Student: What is the target?

Tutor: It is a bacterial transcriptional regulator of the TetR family, or possibly one domain of it. The site is a mostly helical surface where nonpolar and aromatic side chains mix with polar ones.

Student: The target sequence is: MGISERRFREQEQLKQLIVAQSWSIVAEEGWAALSLRKIADAIEYSVPVIYKHFSSKDDLIEYFTKEGFRLLAEQLASAISQDDSAEVKIRHIAEAYWSFAFTHQKHYEIMFGLGIPTCEAIQTVQEKRKTSEILLTVIEEAILQSKRTDTDKYLKMKTFWSIMHGLVAIELLSVNQKSIEPSAILKDAVDGYIKSLIN

The starting design, a 78-residue minibinder, is: MRRIRLEELPRVSREAYRQARKIIKSSKLSKRQKVMVNYEARGIGYELAAAFFRGGEKFNLKEFDKLLEAVEEKVKEA

Predicted complex (target, then binder):
Amino acid sequence: MGISERRFREQEQLKQLIVAQSWSIVAEEGWAALSLRKIADAIEYSVPVIYKHFSSKDDLIEYFTKEGFRLLAEQLASAISQDDSAEVKIRHIAEAYWSFAFTHQKHYEIMFGLGIPTCEAIQTVQEKRKTSEILLTVIEEAILQSKRTDTDKYLKMKTFWSIMHGLVAIELLSVNQKSIEPSAILKDAVDGYIKSLIN
Amino acid sequence: MRRIRLEELPRVSREAYRQARKIIKSSKLSKRQKVMVNYEARGIGYELAAAFFRGGEKFNLKEFDKLLEAVEEKVKEA
């Protein structure tokens, strides 16, 4: 292993340590507690060393937002079986989305700006497009199998996102879960969505 | 072994994370090593959710235990 390869590996290991420490702060204290100085202190490096990898708190937030959308796309893809009908694929995507929001709540918060002002750069994240493409492909399949030719697939994709985010956002804000089980509400919403899509 | 329902998944996931963090916190790993293993343990929760969706009727709490065993192995390796 040459000197250039060792230095590259060392720089990547340091970047990974910065990311891991950033996440430790977020997981324990929330997004508001994140700062480059706090990270530098915790890993015993100087702030200028941190700046070589991340120029601001917003740069770190963007990093984790991209990671969040990549992880979401992976989970949605893993919920799809080629043997399933388009309707079953949509149900599984909805379940995977719901599960992601609560199993990785800290990512979800910055991906969708819940309680944290979103920066404009986050709105154009390419990883977000990949997630949308997965959903759009399945919606297209459902429309084609329904023999409908007048359905706007982009409208249906946006409707699906809006429904799912609304269900998640309300549940995240809820301090009382006494009325209806989350799985029942999810099923009801998805049943209605599928009917509007293919009938 | 009882099957995990969809609405239970967030709670079970959070508990698995909490147990993993306890294992790591009580270990003899250095502070820096603990940070790295805790970060890697995030992936265990994600694999749990993915396994839930892939496993369907076969998925149960024993799969969660396997993921915690993986955390213990990471602690020993570090």

How do they meet?

Tutor: The structures, and every verdict on whether a mutation helps, harms or preserves binding, are computed rather than measured. The binder's second helix runs from target L17 and A20, past W23 and E67, to L71, H104 and A79. Its first helix lies against target E95, F102 and T103. Each variant is compared with the template, the leading design at that point.

Student: What does Y39N do, in the binder's second helix?

Tutor: It is predicted to weaken binding greatly. Y39 rests against target V19, A20 and W23 and hydrogen-bonds to E67. With asparagine, the binder cannot be placed reliably, so there are no new contacts to read. The short amide probably can neither cover that nonpolar patch nor reach the glutamate.

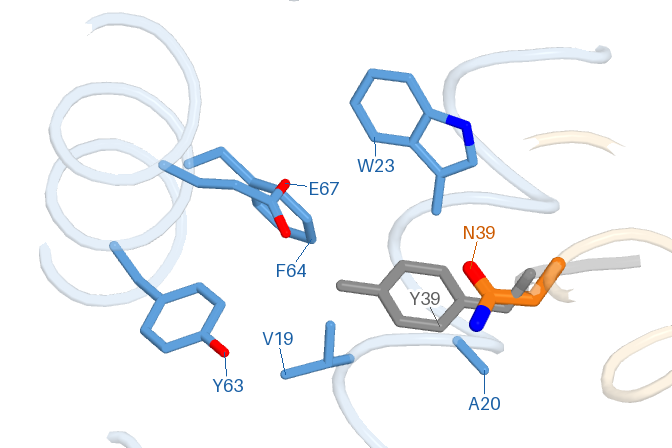
Y39N beside target V19, A20, W23 and E67, with the old side chain in gray, the new one in orange and target residues in blue. Throughout, dashed lines are the polar contacts of just the one model drawn; a bond that most other predictions lack is treated as absent in the text.

Student: And P10L/R32F, with a mutation in each of those helices?

Tutor: The predicted effect is strongly negative. Binder P10 touches target F102, while R32 lies along L17 and hydrogen-bonds to the backbone of I43. The variant has no trustworthy docked structure. Phenylalanine cannot make arginine's hydrogen bond, but either mutation could be responsible.

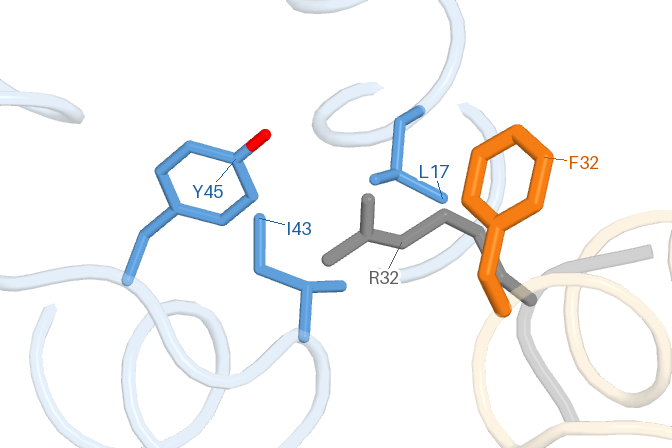
R32F with target L17, I43 and Y45.

Student: What about R14Q, in the first helix?

Tutor: It is predicted to be beneficial, and it becomes the template. Arginine and glutamine both only graze target F102. The mutation removes a positive charge at the rim of the interface, but the contacts do not explain the gain.

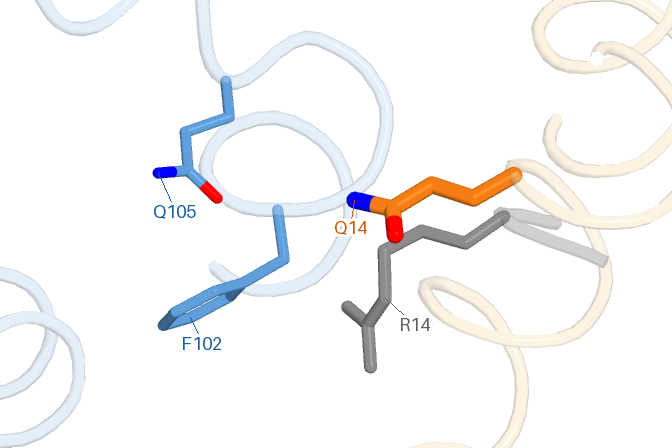
R14Q near target F102 and Q105.

Student: How does Y17V/R42Y compare?

Tutor: It is a poorer predicted binder. Binder position 17 makes no lasting target contact with either residue. R42 lies against target W23 and forms a salt bridge with E67, whereas tyrosine keeps W23, adds A27 and gives up the bridge. That could be the cost, but so could losing a large side chain within the binder's first helix.

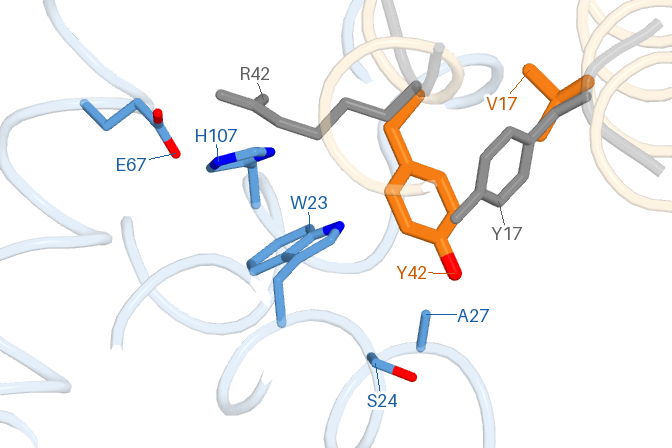
Y17V/R42Y with target W23, A27, E67 and H107.

Student: What happens with Y39W?

Tutor: It is predicted to be highly deleterious. Tryptophan keeps the contacts with target V19, A20 and W23 and adds F64, but the hydrogen bond to E67 disappears. Taken with Y39N, this suggests that the spot suits tyrosine's particular combination: a ring of moderate size with a hydroxyl at its tip.

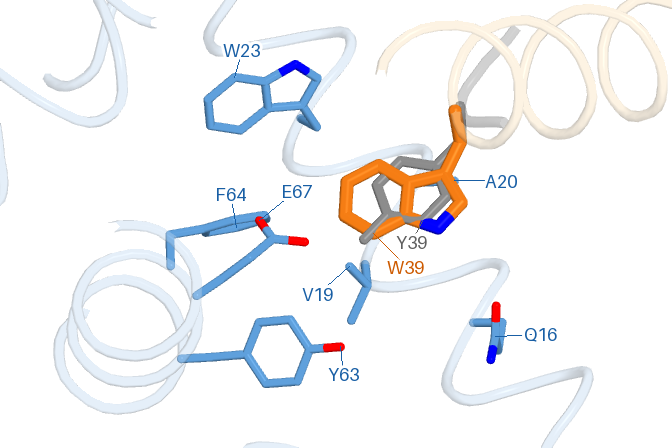
Y39W among target V19, A20, W23, F64 and E67.

Student: And V35H/F53Y, toward opposite ends of the second helix?

Tutor: Together they are predicted to weaken binding sharply. V35 sits against target A20 and Q21, and F53 nestles among Q75, E95, A96 and S99. The variant's placement is too uncertain to interpret. Both mutations add size and polarity where the fit may be close, and their effects cannot be separated.

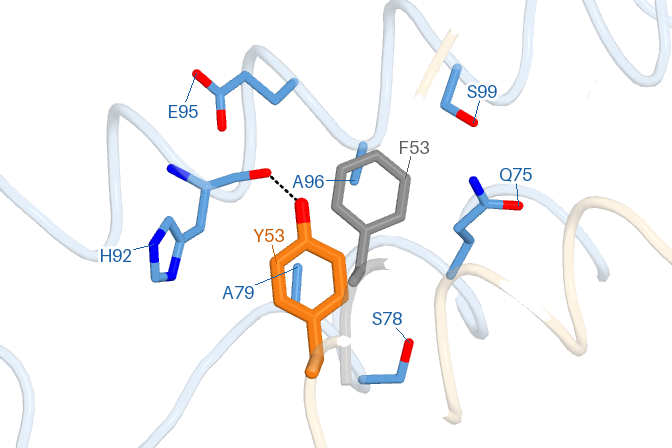
F53Y among target Q75, A79, E95, A96 and S99.

Student: What does V35T do alone?

Tutor: The predicted effect is negative. Threonine has nearly valine's shape and touches the same target residues, A20 and Q21. It replaces a methyl with a hydroxyl, though, so the likely cost is partly burying a polar group that gains no hydrogen bond across the interface.

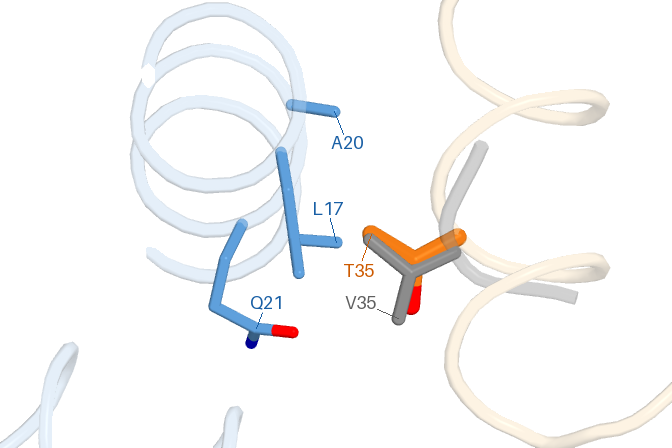
V35T next to target L17, A20 and Q21.

Student: How about Y46N, midway along the second helix?

Tutor: It is predicted to strengthen binding greatly, and it joins R14Q in the template. Y46 leans on target L71 and H104. Asparagine touches Q75 and H104, and hydrogen-bonds to H104 and the backbone of L71.

Contacts also change elsewhere. Binder Q14 gains a hydrogen bond to the backbone of target F102, V35 reaches S24, and P10 moves from F102 to S99, while R42 loses W23 and F53 loses E95. A smaller residue may let the helix settle more comfortably, so the new hydrogen bonds need not be the cause.

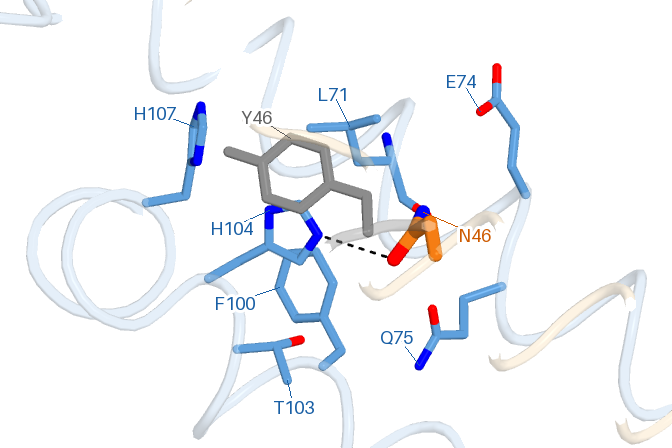
Y46N with target L71, Q75 and H104.

Student: And A50V, one turn farther along?

Tutor: That variant is a much poorer predicted binder. Alanine just brushes target S78, and valine presses against it. There may be too little room for a branched side chain, which is also less suited to a helix than alanine.

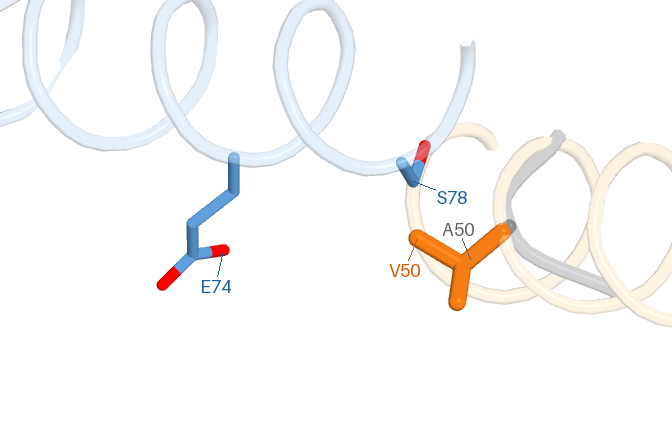
A50V near target E74 and S78.

Student: What about N38F, in the same helix?

Tutor: It is predicted to be deleterious. N38 has no consistent target contact, while phenylalanine reaches W23, S24 and A27. Meanwhile binder V35 loses S24, Q14 loses its hydrogen bond to F102, and P10 returns from S99 to F102. Binder E7 gains a hydrogen bond to S183 but approaches the like-charged E181. The ring may gain its contacts at the expense of the fit elsewhere.

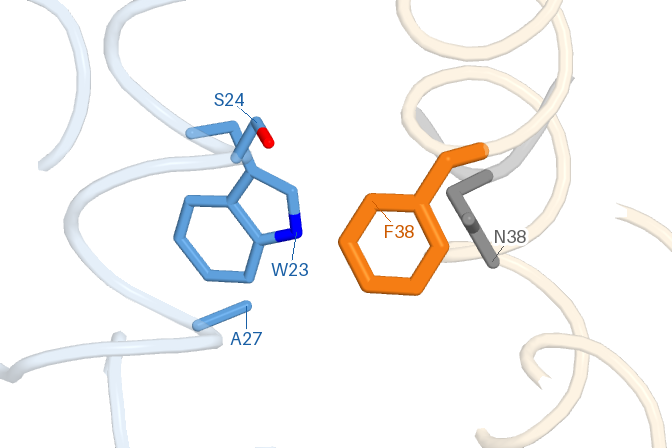
N38F with target W23, S24 and A27.

Student: How does S13L/R42Y fare?

Tutor: The predicted effect is positive, and both mutations enter the template. Binder S13 only skims target S99 and T103, whereas leucine sits against T103. Position 42 trades its salt bridge with E67 for contact with W23 and H107, including a hydrogen bond to H107.

The binder also shifts. Its L9 meets T103, P10 moves from S99 to F102, and E7 nears E181, while the Q14 hydrogen bond and the V35 contact with S24 are lost. Neither mutation can take sole credit. R42Y also appears in the unfavorable pair with Y17V, on a template that still has Y46, so its value may depend on the surrounding sequence.

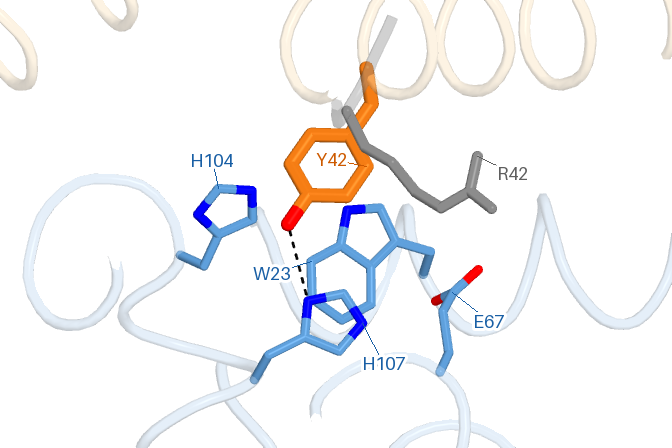
R42Y with target W23, E67, H104 and H107.

Student: And L68I, in the binder's third helix?

Tutor: It is predicted to be neutral, so the template stays. Neither residue makes regular contact with the target, and exchanging similar nonpolar side chains presumably leaves the fold intact.

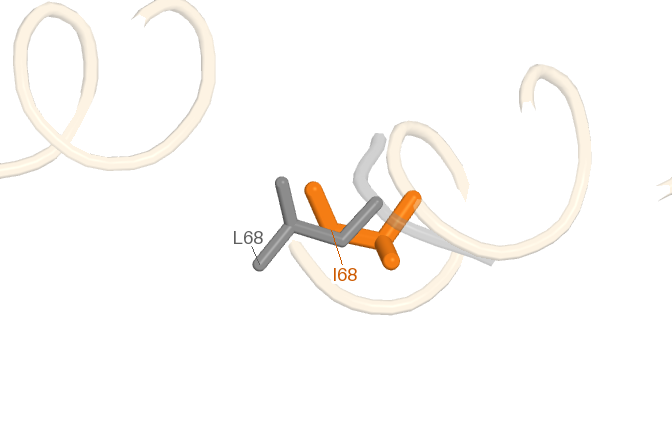
L68I, with no target residue close enough to be drawn.

Student: What does M36L/N46A do?

Tutor: Predicted binding is about the same, and the pair is not carried forward. Leucine at 36 keeps methionine's contacts with target Q16 and L17. Alanine at 46 still touches H104, but loses the hydrogen bond to it and the contact with L71. This suggests that Y46N helps mainly by removing bulk, unless M36L is masking a loss.

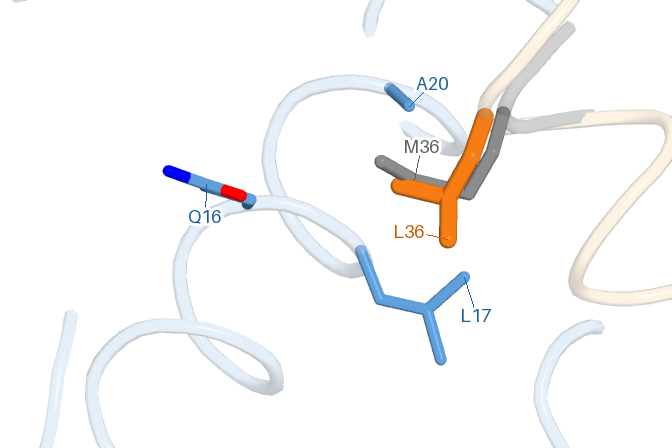
M36L beside target Q16, L17 and A20.

Student: How about A49S, in the second helix?

Tutor: It is predicted to be neutral and is not kept. Alanine lies just within reach of target Q75 and H104, and serine hydrogen-bonds to Q75. That bond may only repay the cost of taking both polar groups away from water.

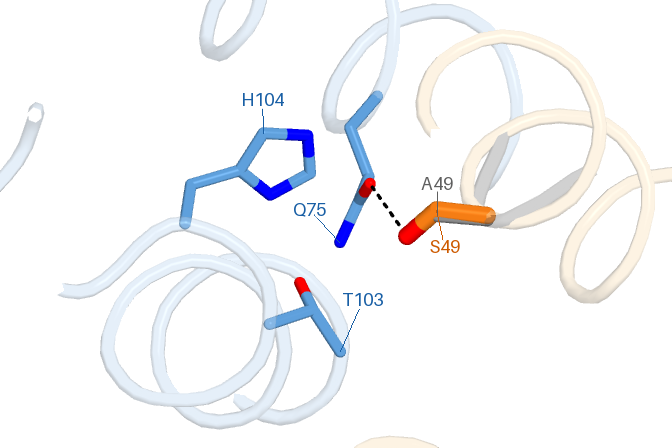
A49S near target Q75, T103 and H104.

Student: And M36L by itself?

Tutor: Again there is no appreciable predicted effect, so methionine stays. Leucine keeps the contact with target L17, though here it loses Q16. Either nonpolar residue seems adequate, which makes it unlikely that M36L hides a penalty from N46A.

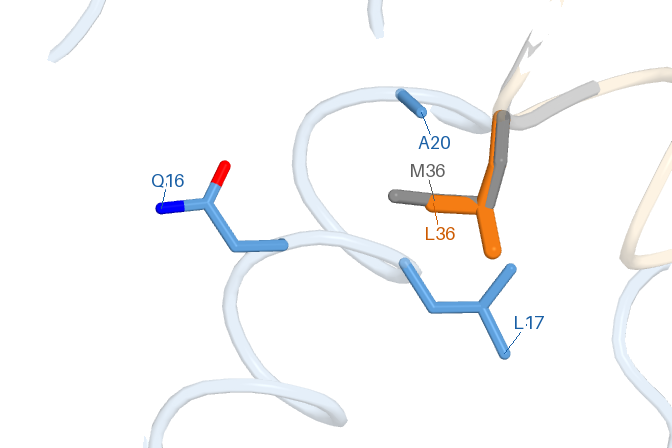
M36L with target Q16, L17 and A20.

Student: What happens with L6R, in the first helix?

Tutor: It is predicted to weaken binding. L6 lies against target E95 and W98, while arginine touches H92 instead and forms no salt bridge with E95. Binder L9 loses T103 and R32 loses Y45. Y42 and N46 gain contact with H104, and E7 moves away from E181, but these changes apparently do not make up for the lost nonpolar packing.

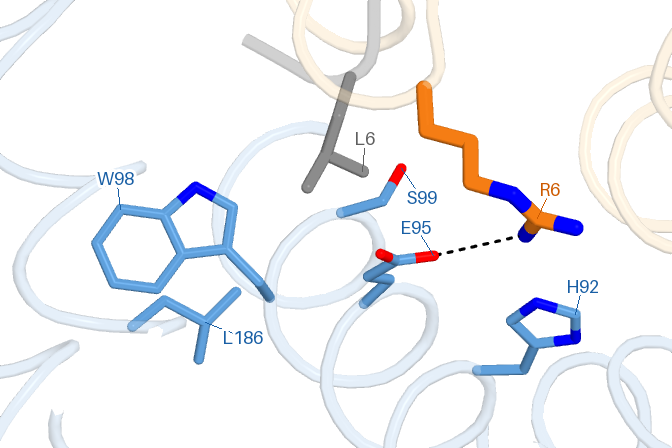
L6R near target H92, E95 and W98.

Student: Which design comes out best overall?

Tutor: The one carrying S13L/R14Q/R42Y/Y46N. It is a much better predicted binder than the starting design, and its interface is modelled with confidence.

Its sequence is: MRRIRLEELPRVLQEAYRQARKIIKSSKLSKRQKVMVNYEAYGIGNELAAAFFRGGEKFNLKEFDKLLEAVEEKVKEA

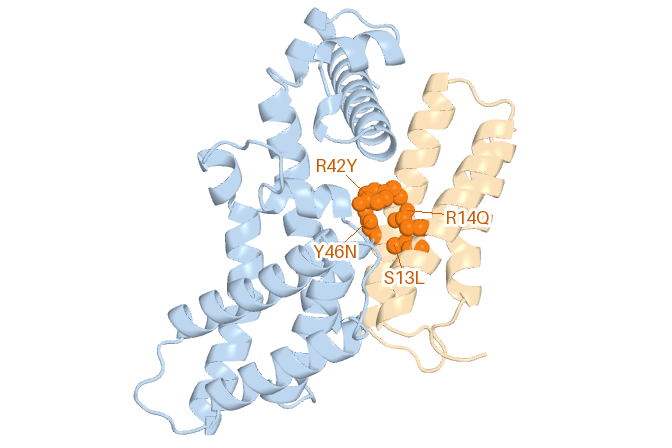
The final complex, with the target in pale blue, the binder in pale orange and the side chains that differ from the start as orange spheres.

Student: So what does this target want from a binder?

Tutor: The predictions favor a long helix with tyrosine at 39, covering target V19, A20 and W23 while hydrogen-bonding to E67. They favor nonpolar valine at 35, methionine or leucine at 36, a small residue such as asparagine or alanine at 46, and alanine at 50 opposite target S78. Binder R32 and F53 hold the ends of this stretch in the model, although each is changed only as part of a pair.

On the first helix, they favor leucine at 6 against target W98, and glutamine over arginine at 14. Leucine at 13 against target T103 and tyrosine at 42 against W23 and H107 are supported only together.

The predictions argue against asparagine or tryptophan at 39, a hydroxyl at 35, arginine at 6, and bulk at 38, 46 or 50. On this surface, a side chain that fits the available space appears to count for more than one that simply adds a contact or a hydrogen bond.